# Antibody mutations at an acidic site on ubiquitin carboxyl-terminal hydrolase 14

A protein surface that mixes carboxylates with nonpolar side chains poses a double problem: a binder must cover the nonpolar parts without leaving the charges stripped of water and unpaired. Such a site, formed by helices and loops of ubiquitin carboxyl-terminal hydrolase 14 from Rhabditomorpha, was the target of an antibody Fv. All structures were computer models, and the effects on binding were predicted from them rather than measured.

Target sequence: MPVVNVKWGKEKYVVEVETSVPPEVFKTQLFTLTQVLPERQKVMVMGRILGDDSWEGITIKENMTIMMMGS

Starting Fv: VH: EVQLLESGGDLIQPGGSLRLSCAASGVTFGFRRMSWVRQAPGKGLEWVSIIYKSGSTKYADSVKGRFTISRDNSKNTLYLQMHSLRAEDTAVYYCARHDDLGGMDVWGKGTTVTVSS VL: DIVMTQSPSFLSASVGDRVTITCRASQGILANLAWYQQKPGKAPKLLIQAATYLESGVPSRFSGSGSGTEFTLTISSLQPEDFATYYCQQSYRYPRTFGQGTKVEIK

The two are predicted to dock like this:
């Protein structure tokens, strides 16, 4: 289970990502940390916007940085 | 106001087929995630199936290969096609709309399926 | 499958009582837990999602807590309209399993 760094504005969170479940779980983790509802989140992984149903086309690596925008 | 209404429940013999419908009214369907959940008489809730905005689907093991979830967004209608029905499929079937946090925030009133000889 | 076990299965309480229902997951689910209320002959109603996030229109006497494997639903001051069966459900892995339910009767 890779550990990633999520950057949201000035904030940084260290998060374990379970890639064997849909990304909606990861977006709920981000909600518990940031209080930004998943529908308001824009999560960028290597230039791609993360959806809620599939990791297809997205590679999660240990210690990678993931950008989150939203309010 | 969001409202969901199921229909198509019936009394049917084992091995039979039914198609359940769930019509949305007073709501933009909004390409939300939608589920079917069932409840056998006197029993708890059992999640049956989900369809994502993308059209991706998941099923409970007890119904895989026998049930198919689908939807027609132009008609604001969700479907559950059921084949090879068994006595244990007897239940009230609810359709439900998911919120983005994963909870089902809108439920229909249910339609009753009885599988009995 | 993740097994959700509620405790107690049944309780009887007086108006004004503080009621606590627990839900245990057979493996970690982070905060991916919802609570539902179901009254006889009615569809379930969502109370709480993401373990602690109270749904709009749900009275503030309802609250949720927990993460990982152990979660609680609390009704701070039980009201006559709270007679119902309560279910937890995990949304971490498919199948998205429910607990067996907790029936609350008003004494």
């Amino acid at each position: 289970m890779p550990v990633v760094n999520v950057k949201w504005g000035k904030e940084k969170y260290v998060v374990e990502v379970e890639t064997s479940v849909p990304p909606e779980v990861f977006k709920t983790q981000l909600f518990t940390l940031t209080q930004v509802l998943p529908e308001r989140q824009k999560v960028m992984v290597m230039g791609r916007i993360l959806g809620d149903d599939s990791w297809e086309g997205i590679t999660i690596k240990e210690n990678m940085t993931i950008m989150m925008m939203g309010s | 106001e969001v409202q969901l209404l199921e229909s198509g429940g019936d009394l049917i013999q084992p091995g039979g087929s039914l198609r359940l419908s769930c019509a949305a009214s007073g709501v933009t369907f909004g390409f939300r995630r939608m589920s079917w959940v069932r409840q056998a008489p006197g029993k708890g809730l059992e999640w049956v199936s989900i369809i994502y905005k993308s059209g991706s689907t998941k099923y409970a093991d007890s119904v895989k290969g026998r049930f198919t979830i689908s939807r027609d967004n132009s008609k604001n209608t969700l479907y559950l096609q059921m084949h090879s029905l068994r006595a244990e499929d007897t239940a009230v079937y609810y359709c439900a709309r998911h919120d983005d946090l994963g909870g089902m925030d809108v439920w229909g009133k249910g339609t009753t399926v009885t599988v009995s000889s | 499958d993740i097994v959700m076990t509620q405790s107690p299965s049944f309780l009887s309480a007086s108006v004004g009582d503080r009621v606590t229902i627990t839900c245990r997951a057979s493996q970690g689910i982070l905060a991916n837990l919802a609570w539902y209320q179901q009254k006889p002959g009615k569809a379930p109603k969502l109370l709480i999602q993401a373990a602690t996030y109270l749904e709009s229109g749900v009275p503030s006497r309802f609250s949720g807590s927990g993460s990982g494997t152990e979660f609680t639903l609390t009704i701070s001051s039980l009201q006559p309209e709270d007679f119902a069966t309560y279910y937890c459900q995990q949304s971490y892995r498919y199948p998205r399993t429910f607990g067996q339910g907790t029936k609350v009767e008003i004494k």

Numbering runs sequentially along each chain, without an antibody numbering scheme. Antibody residues are marked heavy or light, and unmarked residues belong to the target. Each mutant was built on and compared with the template, the best design up to that point.

In the starting model, heavy R33, heavy Y52 and light R96 converged on E24. Heavy CDR-H2 met the acidic loop at D52 and D53, heavy L101 lay against F31, L37 and P38, and light R93 reached E18.

## Heavy L101F + light N32W + light Y53V

Heavy L101 and light Y53 shared the nonpolar patch at F31 and L37, while light N32 grazed V25 and T28. The mutant was predicted to diminish binding sharply. It could not be placed reliably on the target, possibly because larger rings crowded the helix while valine covered less of the patch.

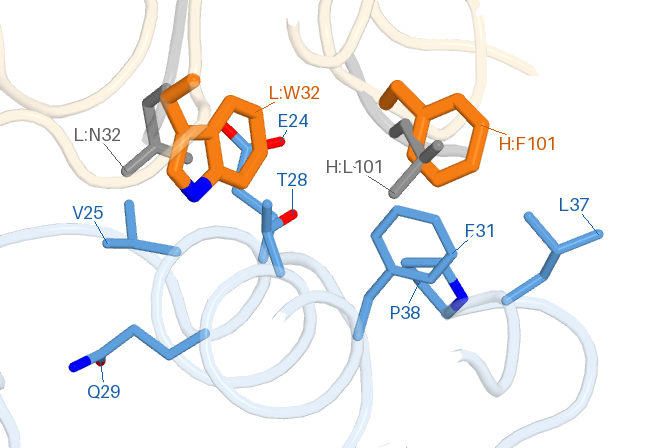
Heavy L101F and light N32W near V25, T28, F31, L37 and P38, with old side chains gray, new ones orange and target residues blue. Only one of the repeated predictions is pictured each time, with dashes for its possible hydrogen bonds; the description keeps to bonds found in a majority of the models.

## Light S91T + light Y92G + light R96H

In CDR-L3, light S91 brushed V25, light Y92 rested on it, and light R96 formed a salt bridge with E24. Predicted binding fell steeply, and no dependable binding mode emerged. Glycine has no side chain to cover V25, and the shorter, mostly neutral histidine was probably a poor substitute for arginine.

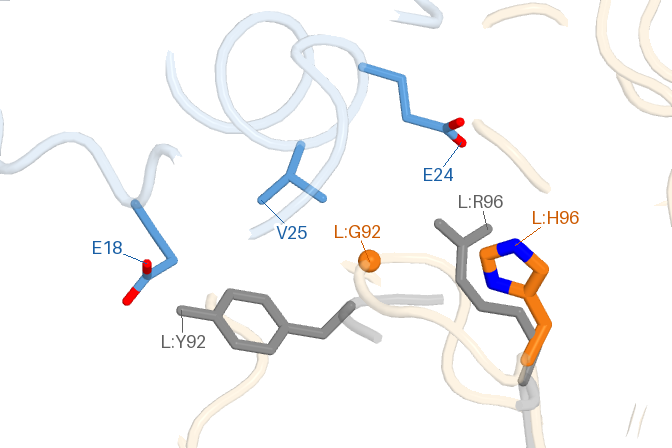
Light Y92G and light R96H near E18, E24 and V25, with the mutant laid onto the template's pose.

## Heavy R32Y + heavy D100S + light A31K

Heavy R32 had no lasting contact, and light A31 skimmed T32. Heavy D100 lay against P38 and E39 and hydrogen-bonded to the E39 backbone, with the two negative charges close together. This combination was predicted to boost binding and became the template.

Heavy S100 kept the packing and a hydrogen bond to E39, light K31 settled against T32, and heavy Y32 stayed clear of the target. Heavy R33 lost its salt bridge to D52. Relief of charge repulsion was a plausible source of the gain, although no mutation was tested alone.

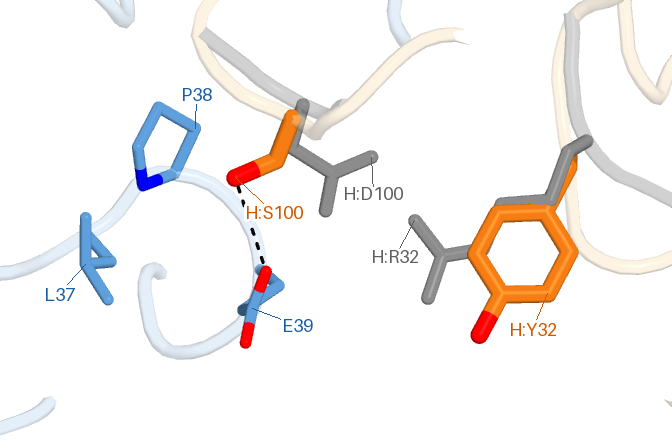
Heavy D100S and heavy R32Y, shown with L37, P38 and E39.

## Heavy R33T + heavy S56E + light Y53I

Heavy R33 paired with E24, heavy S56 hydrogen-bonded to D53, and light Y53 covered F31 and L37. A large loss of binding was predicted, and the complex could not be modelled with confidence. Removing a cation from E24 while placing a carboxylate near D53 probably worked against this acidic surface.

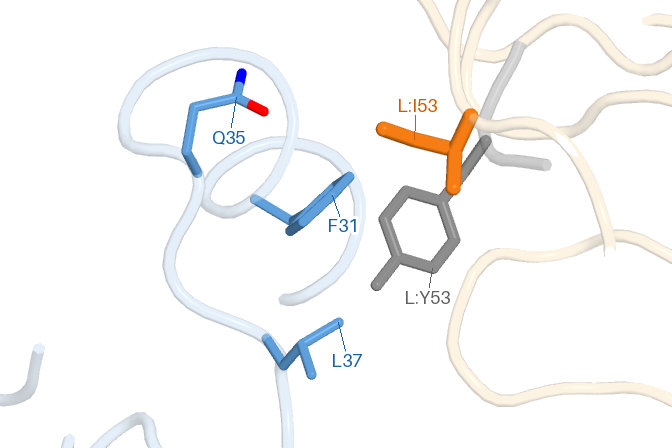
Light Y53I beside F31, Q35 and L37.

## Heavy K53T + heavy S56R + light Y92R

Heavy K53 formed a salt bridge with D52, heavy S56 bonded to D53, and light Y92 lay across E18 and V25. These mutations were predicted to diminish binding greatly. With no reliable pose, the cause remained unclear, but adding arginines near acidic residues did not make up for what was removed.

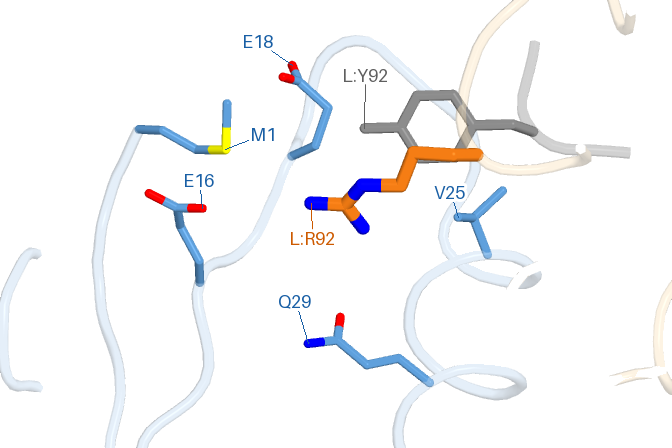
Light Y92R among E16, E18, V25 and Q29.

## Heavy S54H + light R93D

Heavy S54 hydrogen-bonded to D53. Light R93 paired with E18, bonded to S20 and leaned on V21. Binding was predicted to diminish. Heavy H54 only brushed D53, light D93 retained just the V21 contact, and heavy S100 no longer packed against E39. Lost polar bonds and a charge reversal near E18 were the likely costs.

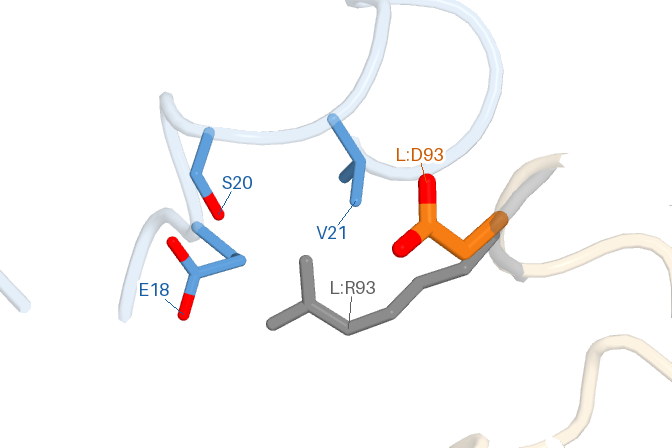
Light R93D beside E18, S20 and V21.

## Heavy Y52G + heavy S100G + light Y53Q

Heavy Y52 bonded to E24 and reached D52 and D53, heavy S100 bonded to E39, and light Y53 covered F31 and L37. The prediction was for diminished binding. Heavy G52 lost contact, heavy G100 made only glancing contacts, and light Q53 kept F31 alone. Neighbors also let go of D53, L37 and E18, suggesting that the smaller residues loosened the interface broadly.

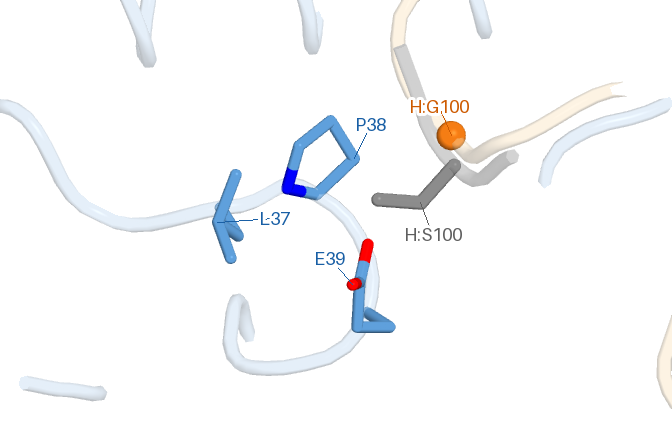
Heavy S100G beside L37, P38 and E39.

## Heavy S54Y + light S91F + light R96N

Heavy S54 bonded to D53, light S91 grazed V25, and light R96 paired with E24. Predicted binding was severely diminished. Neither new ring did more than brush the target, and light N96 made no lasting contact. The added bulk apparently offered nothing to replace the hydrogen bond and salt bridge.

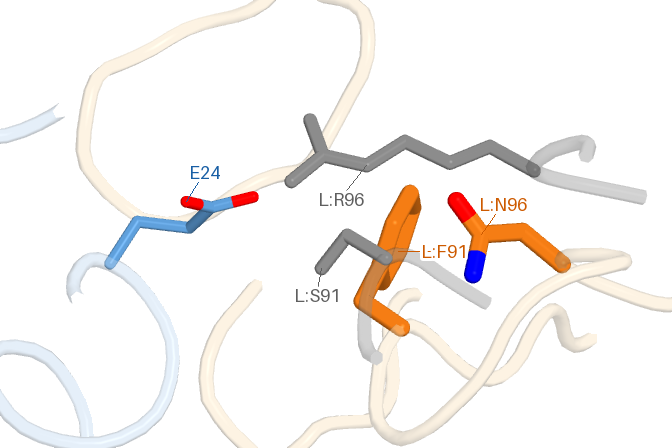
Light R96N and light S91F, shown with E24.

## Heavy R33F + heavy S100G

Heavy R33 and heavy S100 supplied polar partners for E24 and E39, respectively. Replacing both was predicted to diminish binding. Heavy F33 lay against D52, heavy G100 skimmed T28 and P38, and light R93 lost E18. Light Y53 exchanged L37 for hydrogen bonds to Q35 and the T32 backbone, which seemingly could not offset the poorer pairing of the carboxylates.

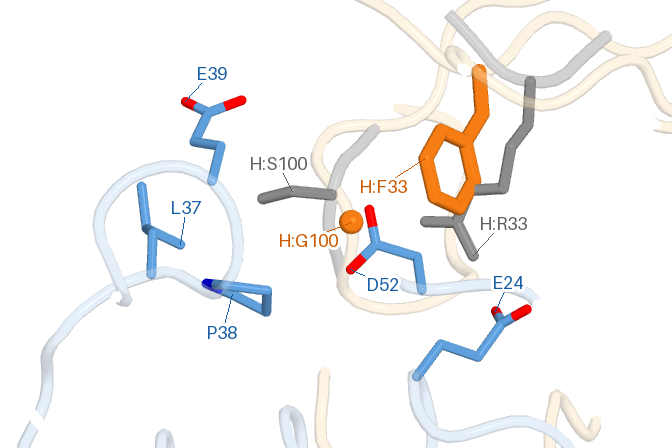
Heavy S100G and heavy R33F near E24, P38, E39 and D52.

## Heavy K58Y + heavy S100K

Heavy K58 had no stable contact, whereas heavy S100 fitted against P38 and E39. The pair was predicted to diminish binding strongly. Heavy Y58 reached P22 and heavy K100 formed a salt bridge with E39, but the latter left P38, and light-chain contacts with Q29, L37 and S20 disappeared. The new contacts may have come at the expense of the overall fit.

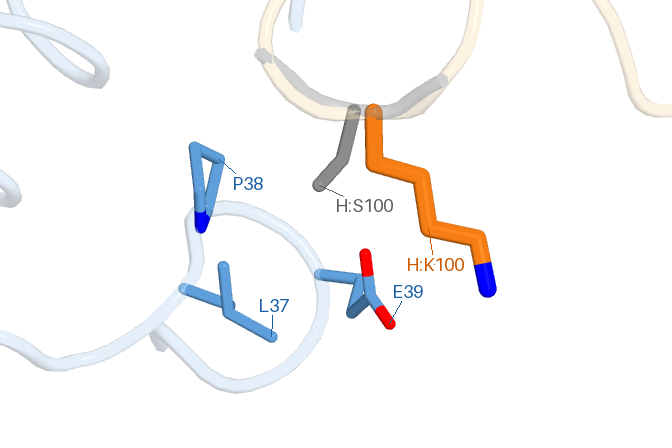
Heavy S100K beside L37, P38 and E39.

## Heavy R33Y + heavy S100K + heavy G102E

Heavy R33 paired with E24, heavy S100 bonded to E39, and heavy G102 made no regular contact. Modelled binding dropped far below that of the template. The pose shifted: heavy Y33 hydrogen-bonded to E24, heavy K100 made a backbone hydrogen bond with T28, and heavy E102 lay on V25 and T28. Heavy Y52 moved from E24 and D53 to V21, P22 and V25, suggesting that the original fit could not accommodate this set.

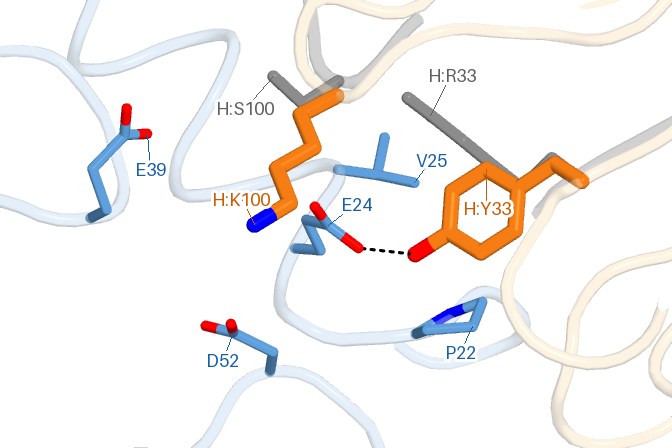
Heavy S100K and heavy R33Y near P22, E24, V25, E39 and D52, with the template laid onto the new pose.

## Heavy F29L + heavy R33K + heavy S54T

Heavy F29 had no sustained contact, heavy R33 paired with E24, and heavy S54 bonded to D53. A boost in binding was predicted, and this mutant became the template. Heavy K33 preserved the salt bridge, heavy T54 added packing against D53 to the hydrogen bond, and heavy L29 remained off the target. Threonine's extra methyl group may have helped, but its contribution was not isolated.

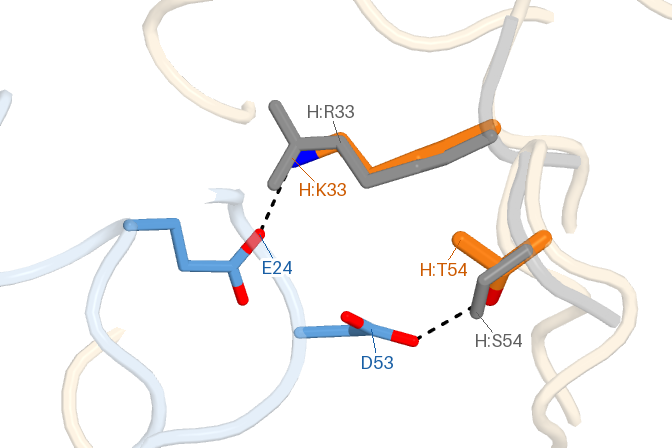
Heavy S54T and heavy R33K beside D53 and E24.

## Heavy H98N + light Y94H

Heavy H98 did not engage the target, while light Y94 rested on P22 and bonded to E24. Predicted binding was essentially unchanged, and the template was retained. Heavy N98 remained out of contact and light H94 merely brushed P22 and E24. Changes elsewhere may have balanced out, as heavy K53 gained a salt bridge to D52 while light R93 lost its own to E18.

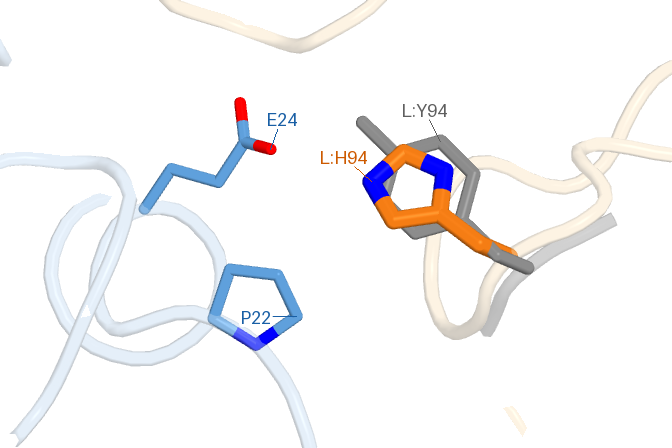
Light Y94H beside P22 and E24.

## Light N32Y + light Y53F + light Y92F

Light N32 grazed V25 and T28, light Y53 covered F31 and L37, and light Y92 met E18 and V25. The set was predicted to diminish binding drastically and gave no trustworthy pose. As with light N32W, a large ring may have crowded the helix, although the lost tyrosine hydroxyls could also have mattered.

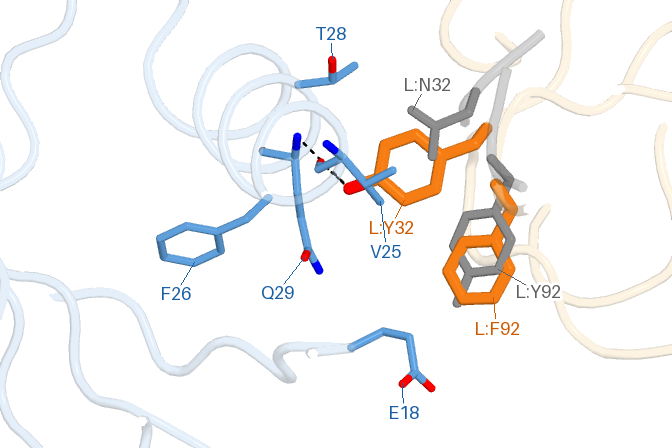
Light N32Y and light Y92F near E18, V25, T28 and Q29.

## Heavy Y32R + heavy K33R + light R96Y

Heavy Y32 lay clear of the target, while heavy K33 and light R96 both paired with E24. Binding was predicted to diminish by a wide margin. Heavy R32 made no lasting contact, and heavy R33 held E24 and bonded to T28, but light Y96 only grazed V25. Heavy Y52 also lost its bond to E24, and light R93 its bridge to E18. A cation at heavy 33 apparently could not compensate for losing light R96.

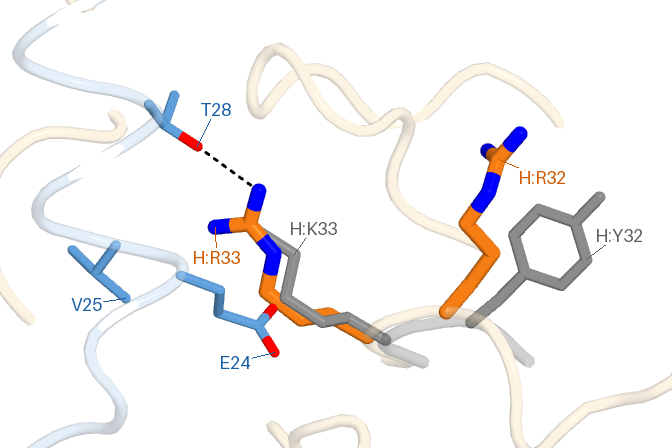
Heavy K33R and heavy Y32R near E24, V25 and T28, with the template laid onto the new pose.

## Heavy F31D + heavy G102S

Neither heavy F31 nor heavy G102 touched the target consistently. The mutations were predicted to boost binding, and both were carried into the template. Heavy D31 stayed out of contact, heavy S102 just reached E24, and light Y94 lost its hydrogen bond to E24. The contacts did not explain the gain.

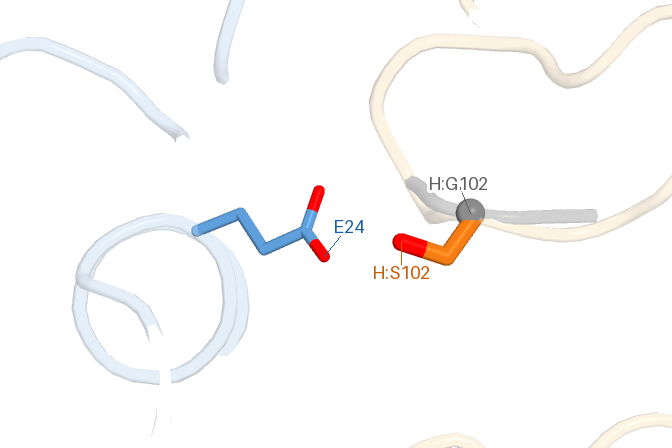
Heavy G102S beside E24.

## Heavy L101F + light R96Q

Heavy L101 nestled among T28, F31, L37 and P38, and light R96 paired with E24. The outcome was a large predicted loss of binding. Heavy F101 kept the nonpolar contacts but left T28, and light Q96 scarcely reached E24. New hydrogen bonds from heavy S102 and light Y94 to E24, and from heavy S56 to D53, did not rescue the mutant, suggesting that neutral donors could not replace the charge.

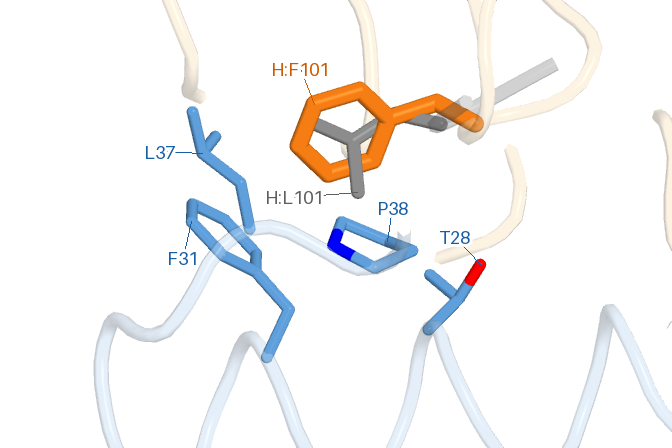
Heavy L101F among T28, F31, L37 and P38.

## Heavy S100W + light Y53W + light R93Q

Heavy S100 met P38 and bonded to E39, light Y53 rested on F31, and light R93 engaged E18, S20 and V21. Together the mutations were predicted to diminish binding considerably. Heavy W100 lay on L37 and E39 without the hydrogen bond, light W53 still reached only F31, and light Q93 merely skimmed V21. The larger rings probably added too little to repay the lost polar bonds.

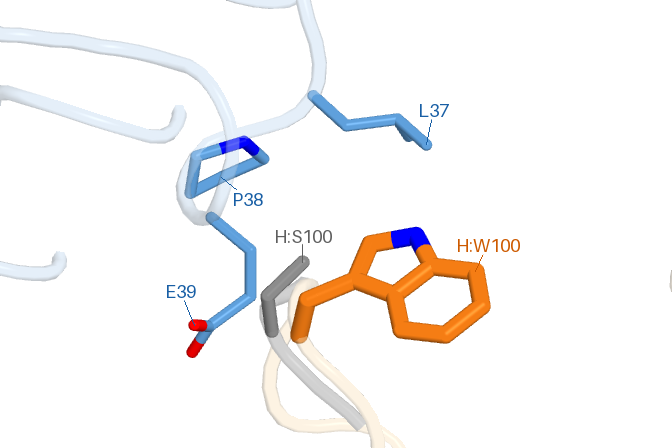
Heavy S100W beside L37, P38 and E39.

## The resulting design and the site's preferences

The best design carried heavy F29L + F31D + R32Y + R33K + S54T + D100S + G102S and light A31K. It had a confidently modelled interface and was predicted to bind far better than the starting Fv.

Final Fv: VH: EVQLLESGGDLIQPGGSLRLSCAASGVTLGDYKMSWVRQAPGKGLEWVSIIYKTGSTKYADSVKGRFTISRDNSKNTLYLQMHSLRAEDTAVYYCARHDSLSGMDVWGKGTTVTVSS VL: DIVMTQSPSFLSASVGDRVTITCRASQGILKNLAWYQQKPGKAPKLLIQAATYLESGVPSRFSGSGSGTEFTLTISSLQPEDFATYYCQQSYRYPRTFGQGTKVEIK

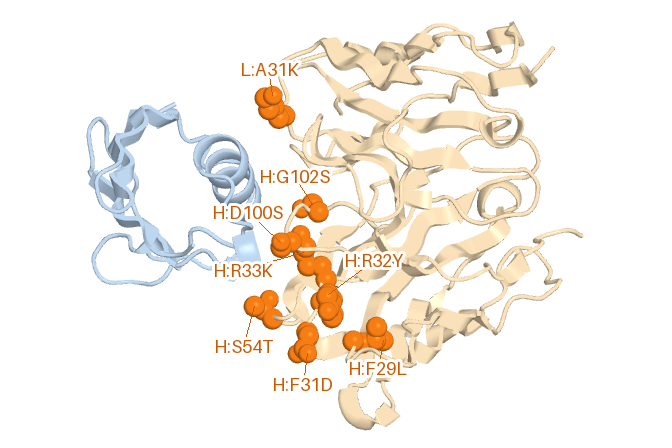
The final complex, with the target pale blue, the antibody pale orange and side chains that differ from the start as orange spheres.

Because mutations always came in groups, preferences at single positions remain inferences. The predictions favored surrounding E24 with lysine or arginine at heavy 33, arginine at light 96 and the hydroxyl of heavy Y52. Every mutant lacking light R96 suffered a large predicted loss. Small hydroxyl-bearing residues suited the other carboxylates, with threonine or serine at heavy 54 for D53 and serine at heavy 100 for E39, while E18 was best served by light R93. For packing, the models favored heavy L101 and light Y53 at the F31 patch, light Y92 over V25 and light K31 against T32.

The predictions argued against removing the cations at E24, placing carboxylates opposite E18, E39 or D53, and putting large rings at light 32 or heavy 54. At heavy 100, glycine, lysine and tryptophan all appeared only in mutants with diminished predicted binding. Overall, the models favored polar partners of the right size over added bulk or indiscriminate positive charge.